Scientist: The target is an N-acetyltransferase domain-containing protein, possibly just one domain of it: MASTDEQHLAAPVPELHGDGIRLRMWDADSDADVADWLRGITDPEFQRWNTPLKPVTDLDSARESLRTKARETVEGTSVTYCVVDATSGAVLGSIGLQAIEPVLSVGRVGYWVLPEARGRRVAVRALNLASRWAHTQLRLHRLELGHALGHDASCRVAELCGYRYEGTLRGAMFASGRHDDFRDVHLHGRLATDPVPS

The starting binder is a nanobody, numbered sequentially rather than by an antibody scheme: QVQLQESGGGLVQAGGSLRLSCAASGNIFGPRSMGWYRQAPGKEREFVAGILIFGITLYADSVKGRFTISRDNAKNTVYLQMNSLKPEDTAVYYCAVIRVSPRLSRLEADYWGQGTQVTVSS

Structure prediction before any mutation:
């Protein structure tokens, strides 16, 4: 039984390091982080393949989005990392784990890469690092990655990171920036017992 | 039904150290947030330390810098390393499965252990 409010001496989610990148928490109190979050979510390539349930269209909604992500992380329902270059600290993208079902020991991974960071294997590096952490530290058995049908780059990233193709889910995500339009999803999965990708 | 078993309590001199363990069993599936609470005679049970699902750690001000919470998810076990112990740390220490209350930003315990006595003598 919790008897009273307590001062919280929170340490953030542990940072992950490897392969020339660092995964850190987004900071909703940082104007620079809020701007980079907005820039990633409003990028035309991101929007070509994704239709967020809750739109992020300006700095205020971006900050609220990051505050919601932080709350979900504290509650244990999702975690969303900022991907940064280990040397320069430049923001490269984002990777997160969501839809966690502890009873089934499963979570779903999603990511995006900023335009200037594309073509540098950032997604592969971030996905390998986050997957290893999720399997070994969180002890999740299964990780899922879904992407819009036709998103060949995401399909290749999944394959390179040991996420096996498992099927096409009909009408499983929103499309065209609308919540009454649907598109098919490639589903990939990776198990804790799978061989570690090279 | 979740069952929590604390161990590692005992008598120690001021300035000494103890390491408490809490093994969780039963219907525990996947990662859980865990915490330590303590209750001195005649006082209300108070929060000591917590570790959330993704590794965020929380400490009461009275133990910050002296106590460290950690866990081994493979063993479903959480630990409390208590250093630089003081007589005022004397209490029954309880392990708990906790969650963060969304609206109130505070910790709530869903399941409790039976407790282990820690006594710090001057």
């Amino acid at each position: 039984m919790a008897s009273t409010d307590e001062q919280h001496l929170a340490a953030p989610v542990p940072e992950l390091h490897g392969d020339g990148i660092r995964l850190r928490m987004w900071d909703a109190d940082s104007d620079a982080d809020v701007a980079d979050w907005l820039r990633g979510i409003t990028d035309p390539e991101f929007q070509r393949w994704n239709t967020p349930l809750k739109p992020v269209t300006d700095l205020d909604s971006a900050r609220e989005s990051l505050r919601t992500k932080a709350r979900e992380t504290v509650e244990g329902t999702s975690v969303t990392y900022c991907v940064v270059d280990a040397t320069s600290g430049a923001v490269l993208g984002s990777i997160g784990l969501q839809a966690i079902e502890p009873v089934l020991s499963v979570g779903r991974v999603g990511y995006w890469v900023l335009p200037e960071a594309r073509g540098r294997r950032v997604a592969v590096r971030a996905l390998n690092l986050a997957s290893r952490w999720a399997h070994t530290q969180l002890r999740l058995h299964r990780l899922e990655l879904g992407h819009a049908l036709g998103h060949d780059a995401s399909c290749r990233v999944a394959e390179l990171c040991g996420y096996r193709y498992e099927g096409t889910l009909r009408g499983a995500m929103f499309a065209s920036g609308r919540h009454d339009d649907f598109r098919d999803v490639h589903l990939h999965g990776r198990l804790a017992t799978d061989p570690v990708p090279s | 039904q979740v069952q929590l078993q604390e161990s590692g309590g005992g008598l120690v001199q001021a300035g000494g150290s103890l390491r408490l363990s809490c093994a969780a069993s039963g219907n525990i599936f996947g990662p859980r947030s865990m915490g330590w609470y303590r209750q001195a005679p005649g006082k209300e049970r108070e929060f000591v330390a917590g570790i959330l699902i993704f590794g965020i750690t929380l400490y009461a001000d009275s133990v910050k810098g002296r106590f460290t919470i950690s866990r081994d998810n493979a063993k479903n076990t959480v630990y409390l390393q208590m250093n630089s112990l003081k007589p005022e740390d004397t209490a029954v220490y309880y392990c708990a499965v906790i969650r963060v209350s969304p609206r109130l930003s505070r910790l709530e315990a869903d399941y409790w252990g039976q407790g282990t006595q820690v006594t710090v003598s001057s």

How does it sit?

Colleague: All structures and outcomes here are computed, not measured. In CDR2, binder F54 nestles among target residues including V79, I100 and L138, L52 and I56 touch target V74, and T57 pairs backbones with target A11. CDR1 reaches target V103 and L140, while CDR3 meets V74 and E75.

Scientist: What does the first trial, F29->L + T57->D, do?

Colleague: Predicted binding is far weaker, with no reliable pose. Binder F29 in CDR1 originally touches target V103. A charged aspartate may disturb the backbone pairing at 57, but the mutations aren't tested separately here.

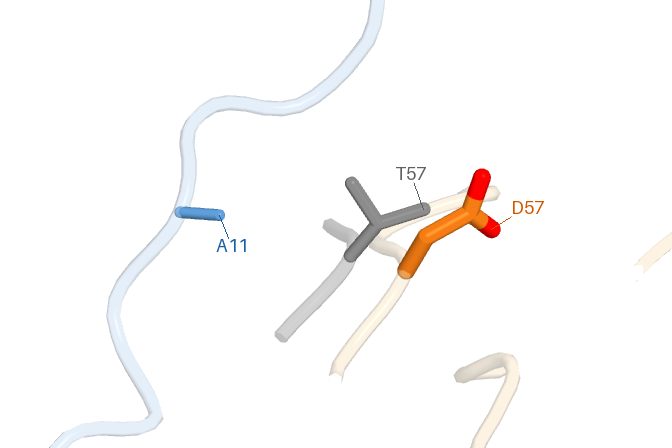
Binder T57->D beside target A11, with the old side chain gray, the new one orange and target residues blue. The close-ups each come from a single predicted structure, whose polar contacts are dashed; the description keeps to bonds found in a majority of the models.

Scientist: And G55->F + S105->K, in CDR2 and CDR3?

Colleague: That is predicted to boost binding, and becomes the working design. Glycine only grazes the target, whereas F55 lies against target P14, W133, Q137 and L138. K105 merely brushes target T4. Covering that largely nonpolar patch plausibly helps, though neither mutation is isolated.

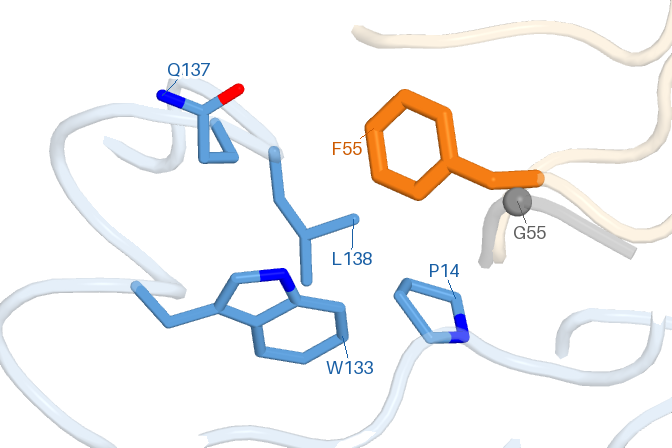
Binder G55->F with target P14, W133, Q137 and L138.

Scientist: What about L58->F in CDR2?

Colleague: It is predicted to bind more weakly, so leucine stays. The ring keeps target H8 but trades A10 for L9, and binder V100 loses target E75. An aromatic may be too bulky along this strand.

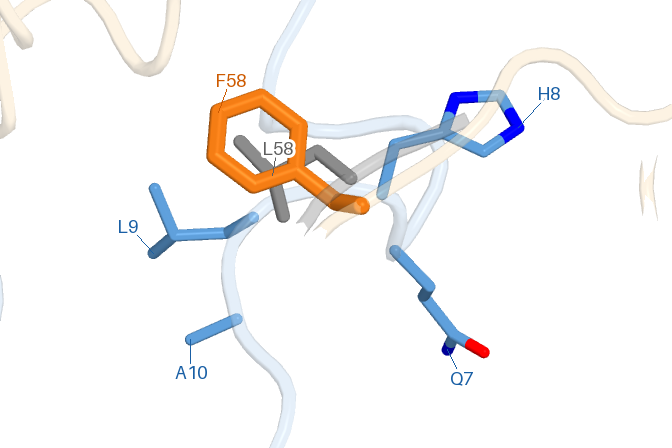
Binder L58->F with target Q7, H8, L9 and A10.

Scientist: Suppose we add a hydroxyl with F54->Y?

Colleague: That is predicted to diminish binding sharply, leaving no dependable pose. F54 occupies a pocket lined by target T73, G76, S78, V79, I100 and L138, which probably lacks room or a partner for the hydroxyl.

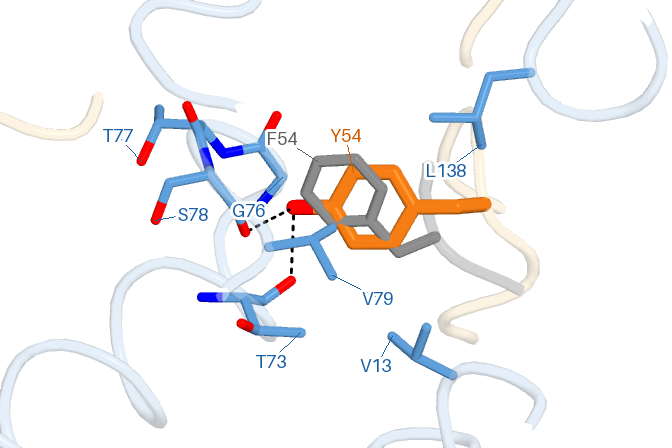
Binder F54->Y amid target V13, T73, G76, T77, S78, V79 and L138.

Scientist: How does R32->I + L52->N + F55->L + L58->M fare?

Colleague: Predicted binding is about unchanged, so the working design stands. The pose shifts: N52 replaces leucine's nonpolar contact with hydrogen bonds to the backbone of target T73 and V74. L55 loses the ring's patch, and M58 moves to target L9. In CDR1, I32 meets target P102, and F29 pairs backbones with target P102 and V103. Gains and losses may cancel.

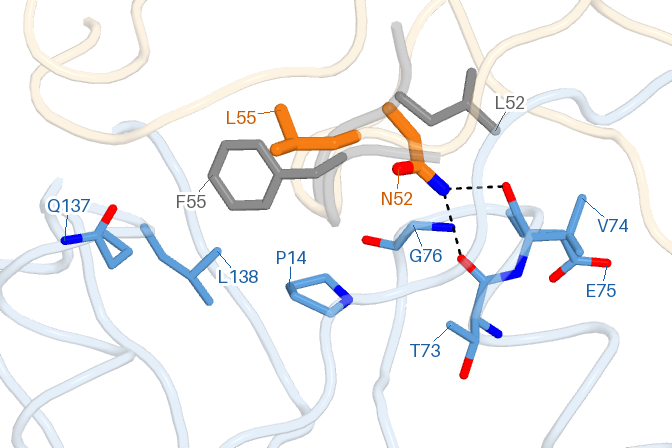
Binder F55->L and L52->N with target P14, T73 through G76, Q137 and L138.

Scientist: And L52->I alone?

Colleague: Predicted binding is much weaker, and no pose is trustworthy. Leucine rests against target V74. Isoleucine is equally greasy but branches nearer the backbone, suggesting that shape matters here.

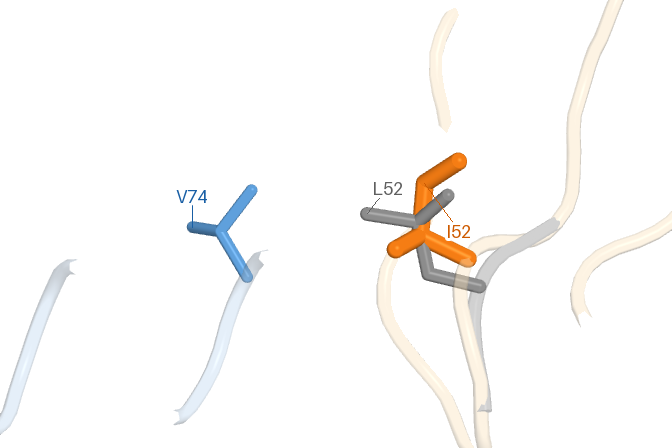
Binder L52->I near target V74, with the variant overlaid on the earlier pose.

Scientist: What happens with T57->I + P102->V?

Colleague: The pair is predicted to bind more tightly and is kept. I57 pairs backbones with target A10 and A11 and adds nonpolar contact with both. In CDR3, V102 extends proline's contact with target E75 to R71 and V74, and hydrogen-bonds to E75 through its backbone, perhaps using the NH that proline lacks. Binder D61 gains target H8 and L107 gains Q7, although V100 loses E75. Either mutation could be responsible.

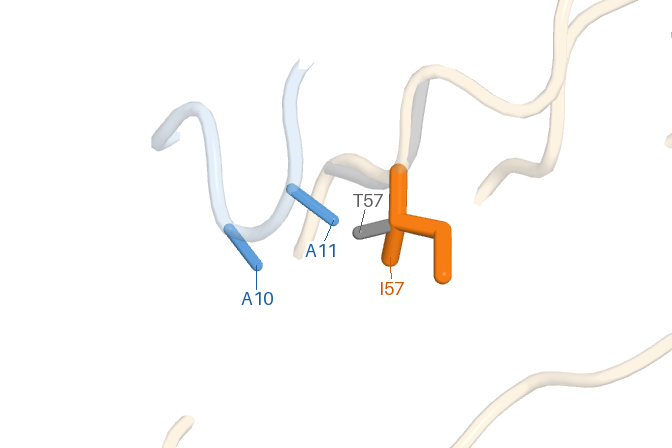
Binder T57->I beside target A10 and A11.

Scientist: Next, I56->L + K105->R?

Colleague: Predicted binding is weaker, so we drop both. L56 keeps target V13 but gives up T73 and V74 for L9, and binder D61 loses some contact with target H8. Neither residue at 105 engages steadily, so I suspect the lost bridge between target V13 and the helix.

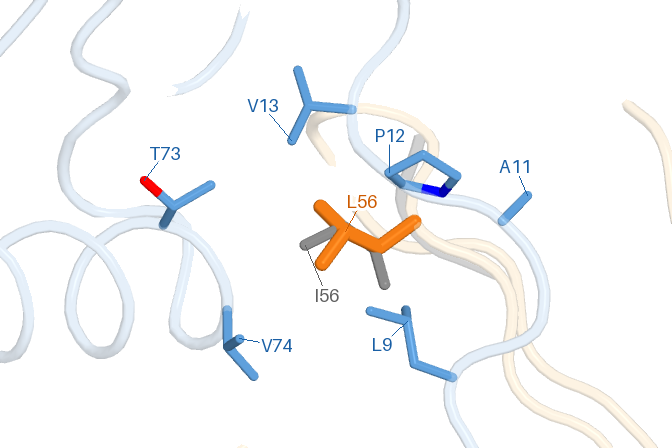
Binder I56->L with target L9, A11, P12, V13, T73 and V74.

Scientist: And L52->Q + I57->P + R103->S + L107->P?

Colleague: These are predicted to diminish binding greatly, with no credible pose. Proline at 57 cannot donate a backbone hydrogen bond, which could break the strand pairing. But binder L52's contact with target V74 and L107's with Q7 are also at stake, while R103 only skims E75. The cause stays uncertain.

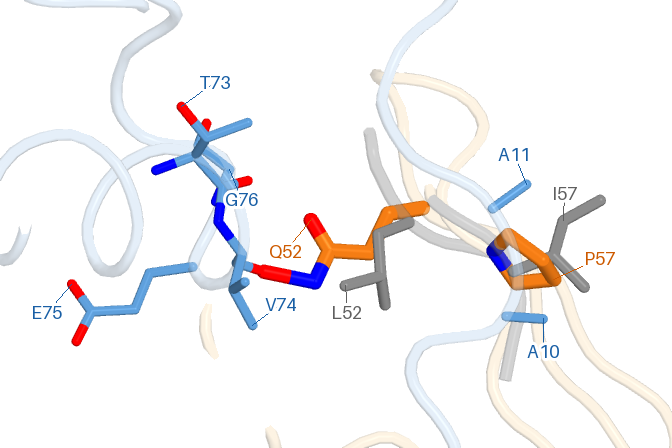
Binder I57->P and L52->Q with target A10, A11 and T73 through G76.

Scientist: What about F29->L + Y59->M?

Colleague: Predicted binding is stronger, and both join the working design. L29 settles against target V103, which phenylalanine was by now only brushing, and binder G30 pairs backbones with target P102. In CDR2, M59 retains the backbone bond to target H8 but loses A10. CDR1 may simply sit better.

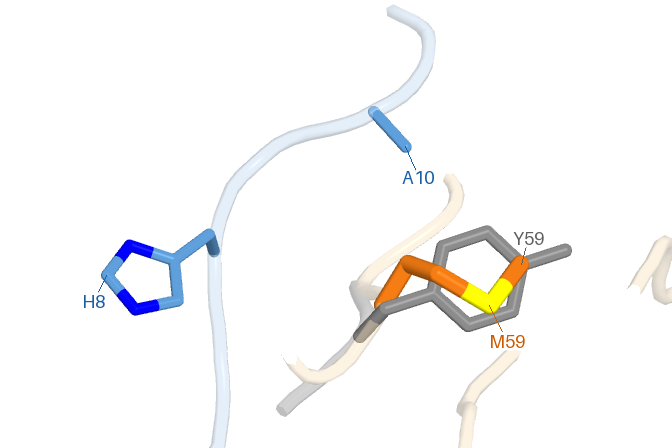
Binder Y59->M beside target H8 and A10.

Scientist: How about L52->F + I57->D?

Colleague: This variant is predicted to bind far more weakly, without a convincing pose. A ring could crowd target V74, and aspartate puts charge where isoleucine covers target A10 and A11. Both trials with D57 fare badly, though neither isolates it.

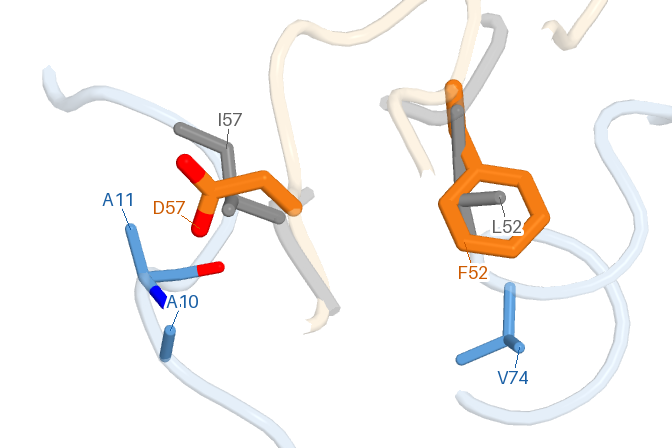
Binder I57->D and L52->F with target A10, A11 and V74, the variant overlaid on the earlier pose.

Scientist: And F54->L + F55->L?

Colleague: Predicted binding is much weaker, with no settled pose. Both rings ordinarily touch target L138, and leucines probably underfill the pocket and its neighboring patch. L55 was tolerated earlier, among other mutations, which points tentatively to F54.

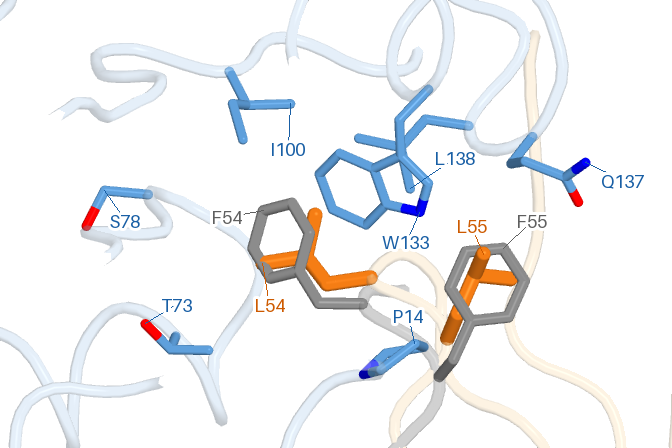
Binder F54->L and F55->L with target P14, T73, S78, I100, W133, Q137 and L138.

Scientist: What does L29->F + V100->R do?

Colleague: It is predicted to diminish binding, so neither is kept. F29 still touches target V103, but R100 abandons target V74 and only grazes E75 and T77. Binder V102 loses target R71, V74 and its hydrogen bond to E75, though M59 gains contacts with H8 and A10. The long, charged arginine may unseat CDR3.

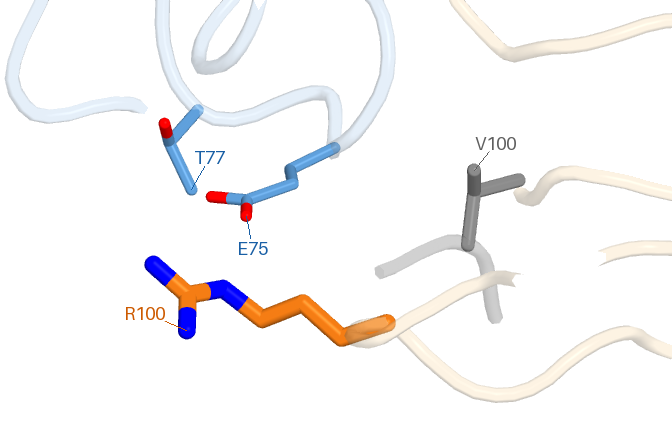
Binder V100->R near target E75 and T77, with the old binder overlaid on the new pose.

Scientist: And trimming CDR2 with I53->V?

Colleague: That is predicted to boost binding, and we keep it. Both residues touch target G76, so the contacts don't explain the gain.

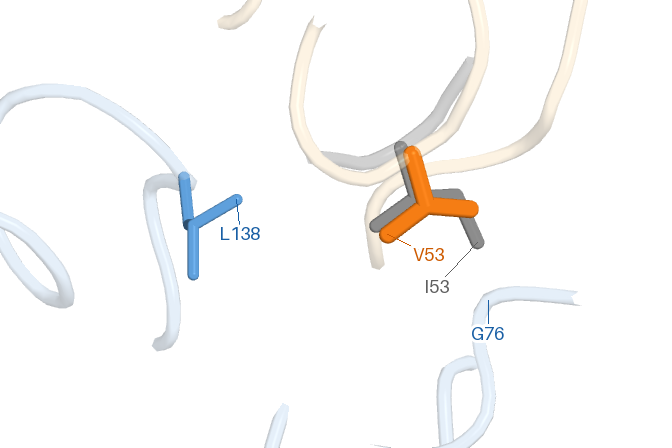
Binder I53->V with target G76 and L138.

Scientist: What about L58->I + S101->N + R106->S + L107->I?

Colleague: Predicted binding is stronger, so all are carried forward. I58 keeps target Q7 while releasing H8 and L9, and binder M59 gains contacts with target H8 and A10, including another hydrogen bond. In CDR3, N101 skims target E75 as serine did, while S106 and I107 let go of the target's N-terminal stretch. Better seating of M59 might help, but no mutation can be singled out.

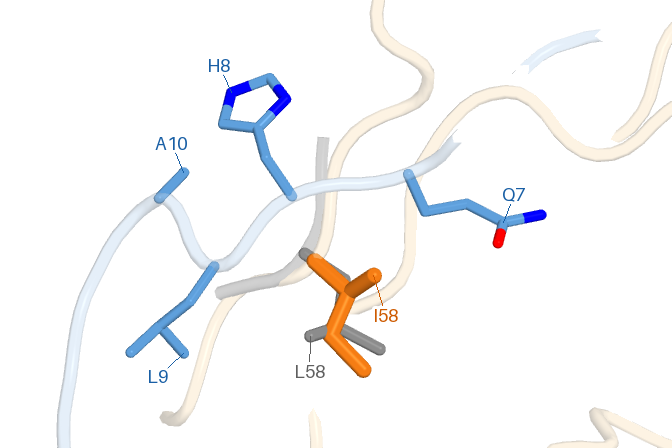
Binder L58->I with target Q7, H8, L9 and A10.

Scientist: Which design is best overall?

Colleague: This working design, predicted to bind far more tightly than the start, with a confidently modelled interface: QVQLQESGGGLVQAGGSLRLSCAASGNILGPRSMGWYRQAPGKEREFVAGILVFFIIIMADSVKGRFTISRDNAKNTVYLQMNSLKPEDTAVYYCAVIRVNVRLKSIEADYWGQGTQVTVSS

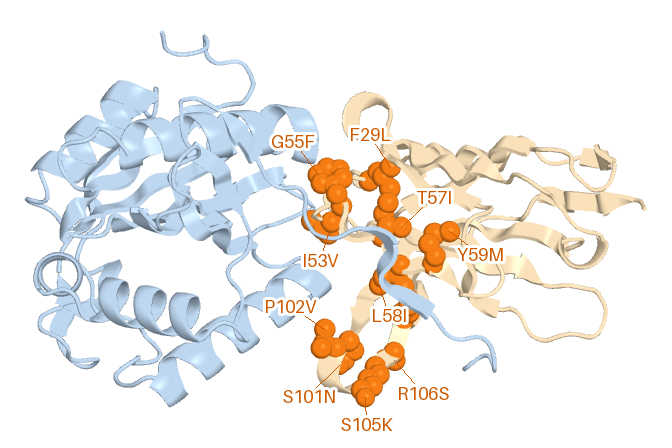
The final complex, with the target pale blue, the binder pale orange and side chains differing from the start as orange spheres.

Scientist: So what does this target want?

Colleague: The predictions favor a hydrophobic CDR2: phenylalanine at 54 in the pocket, probably another at 55 against target W133 and L138, valine at 53, and L52 and I56 against target V74. Binder I57 and M59 pair backbones with the target's H8 to A11 strand, with an aliphatic residue at 58 between them. The favored designs also place small nonpolar valines at binder 100 and 102 against the target's V74 helix, and leucine at 29.

The predictions argue against tyrosine at 54, isoleucine at 52 and phenylalanine at 58. Less certainly, since these came with other mutations, avoid aspartate or proline at 57, glutamine or phenylalanine at 52, leucine at 54 or 56, and arginine at 100.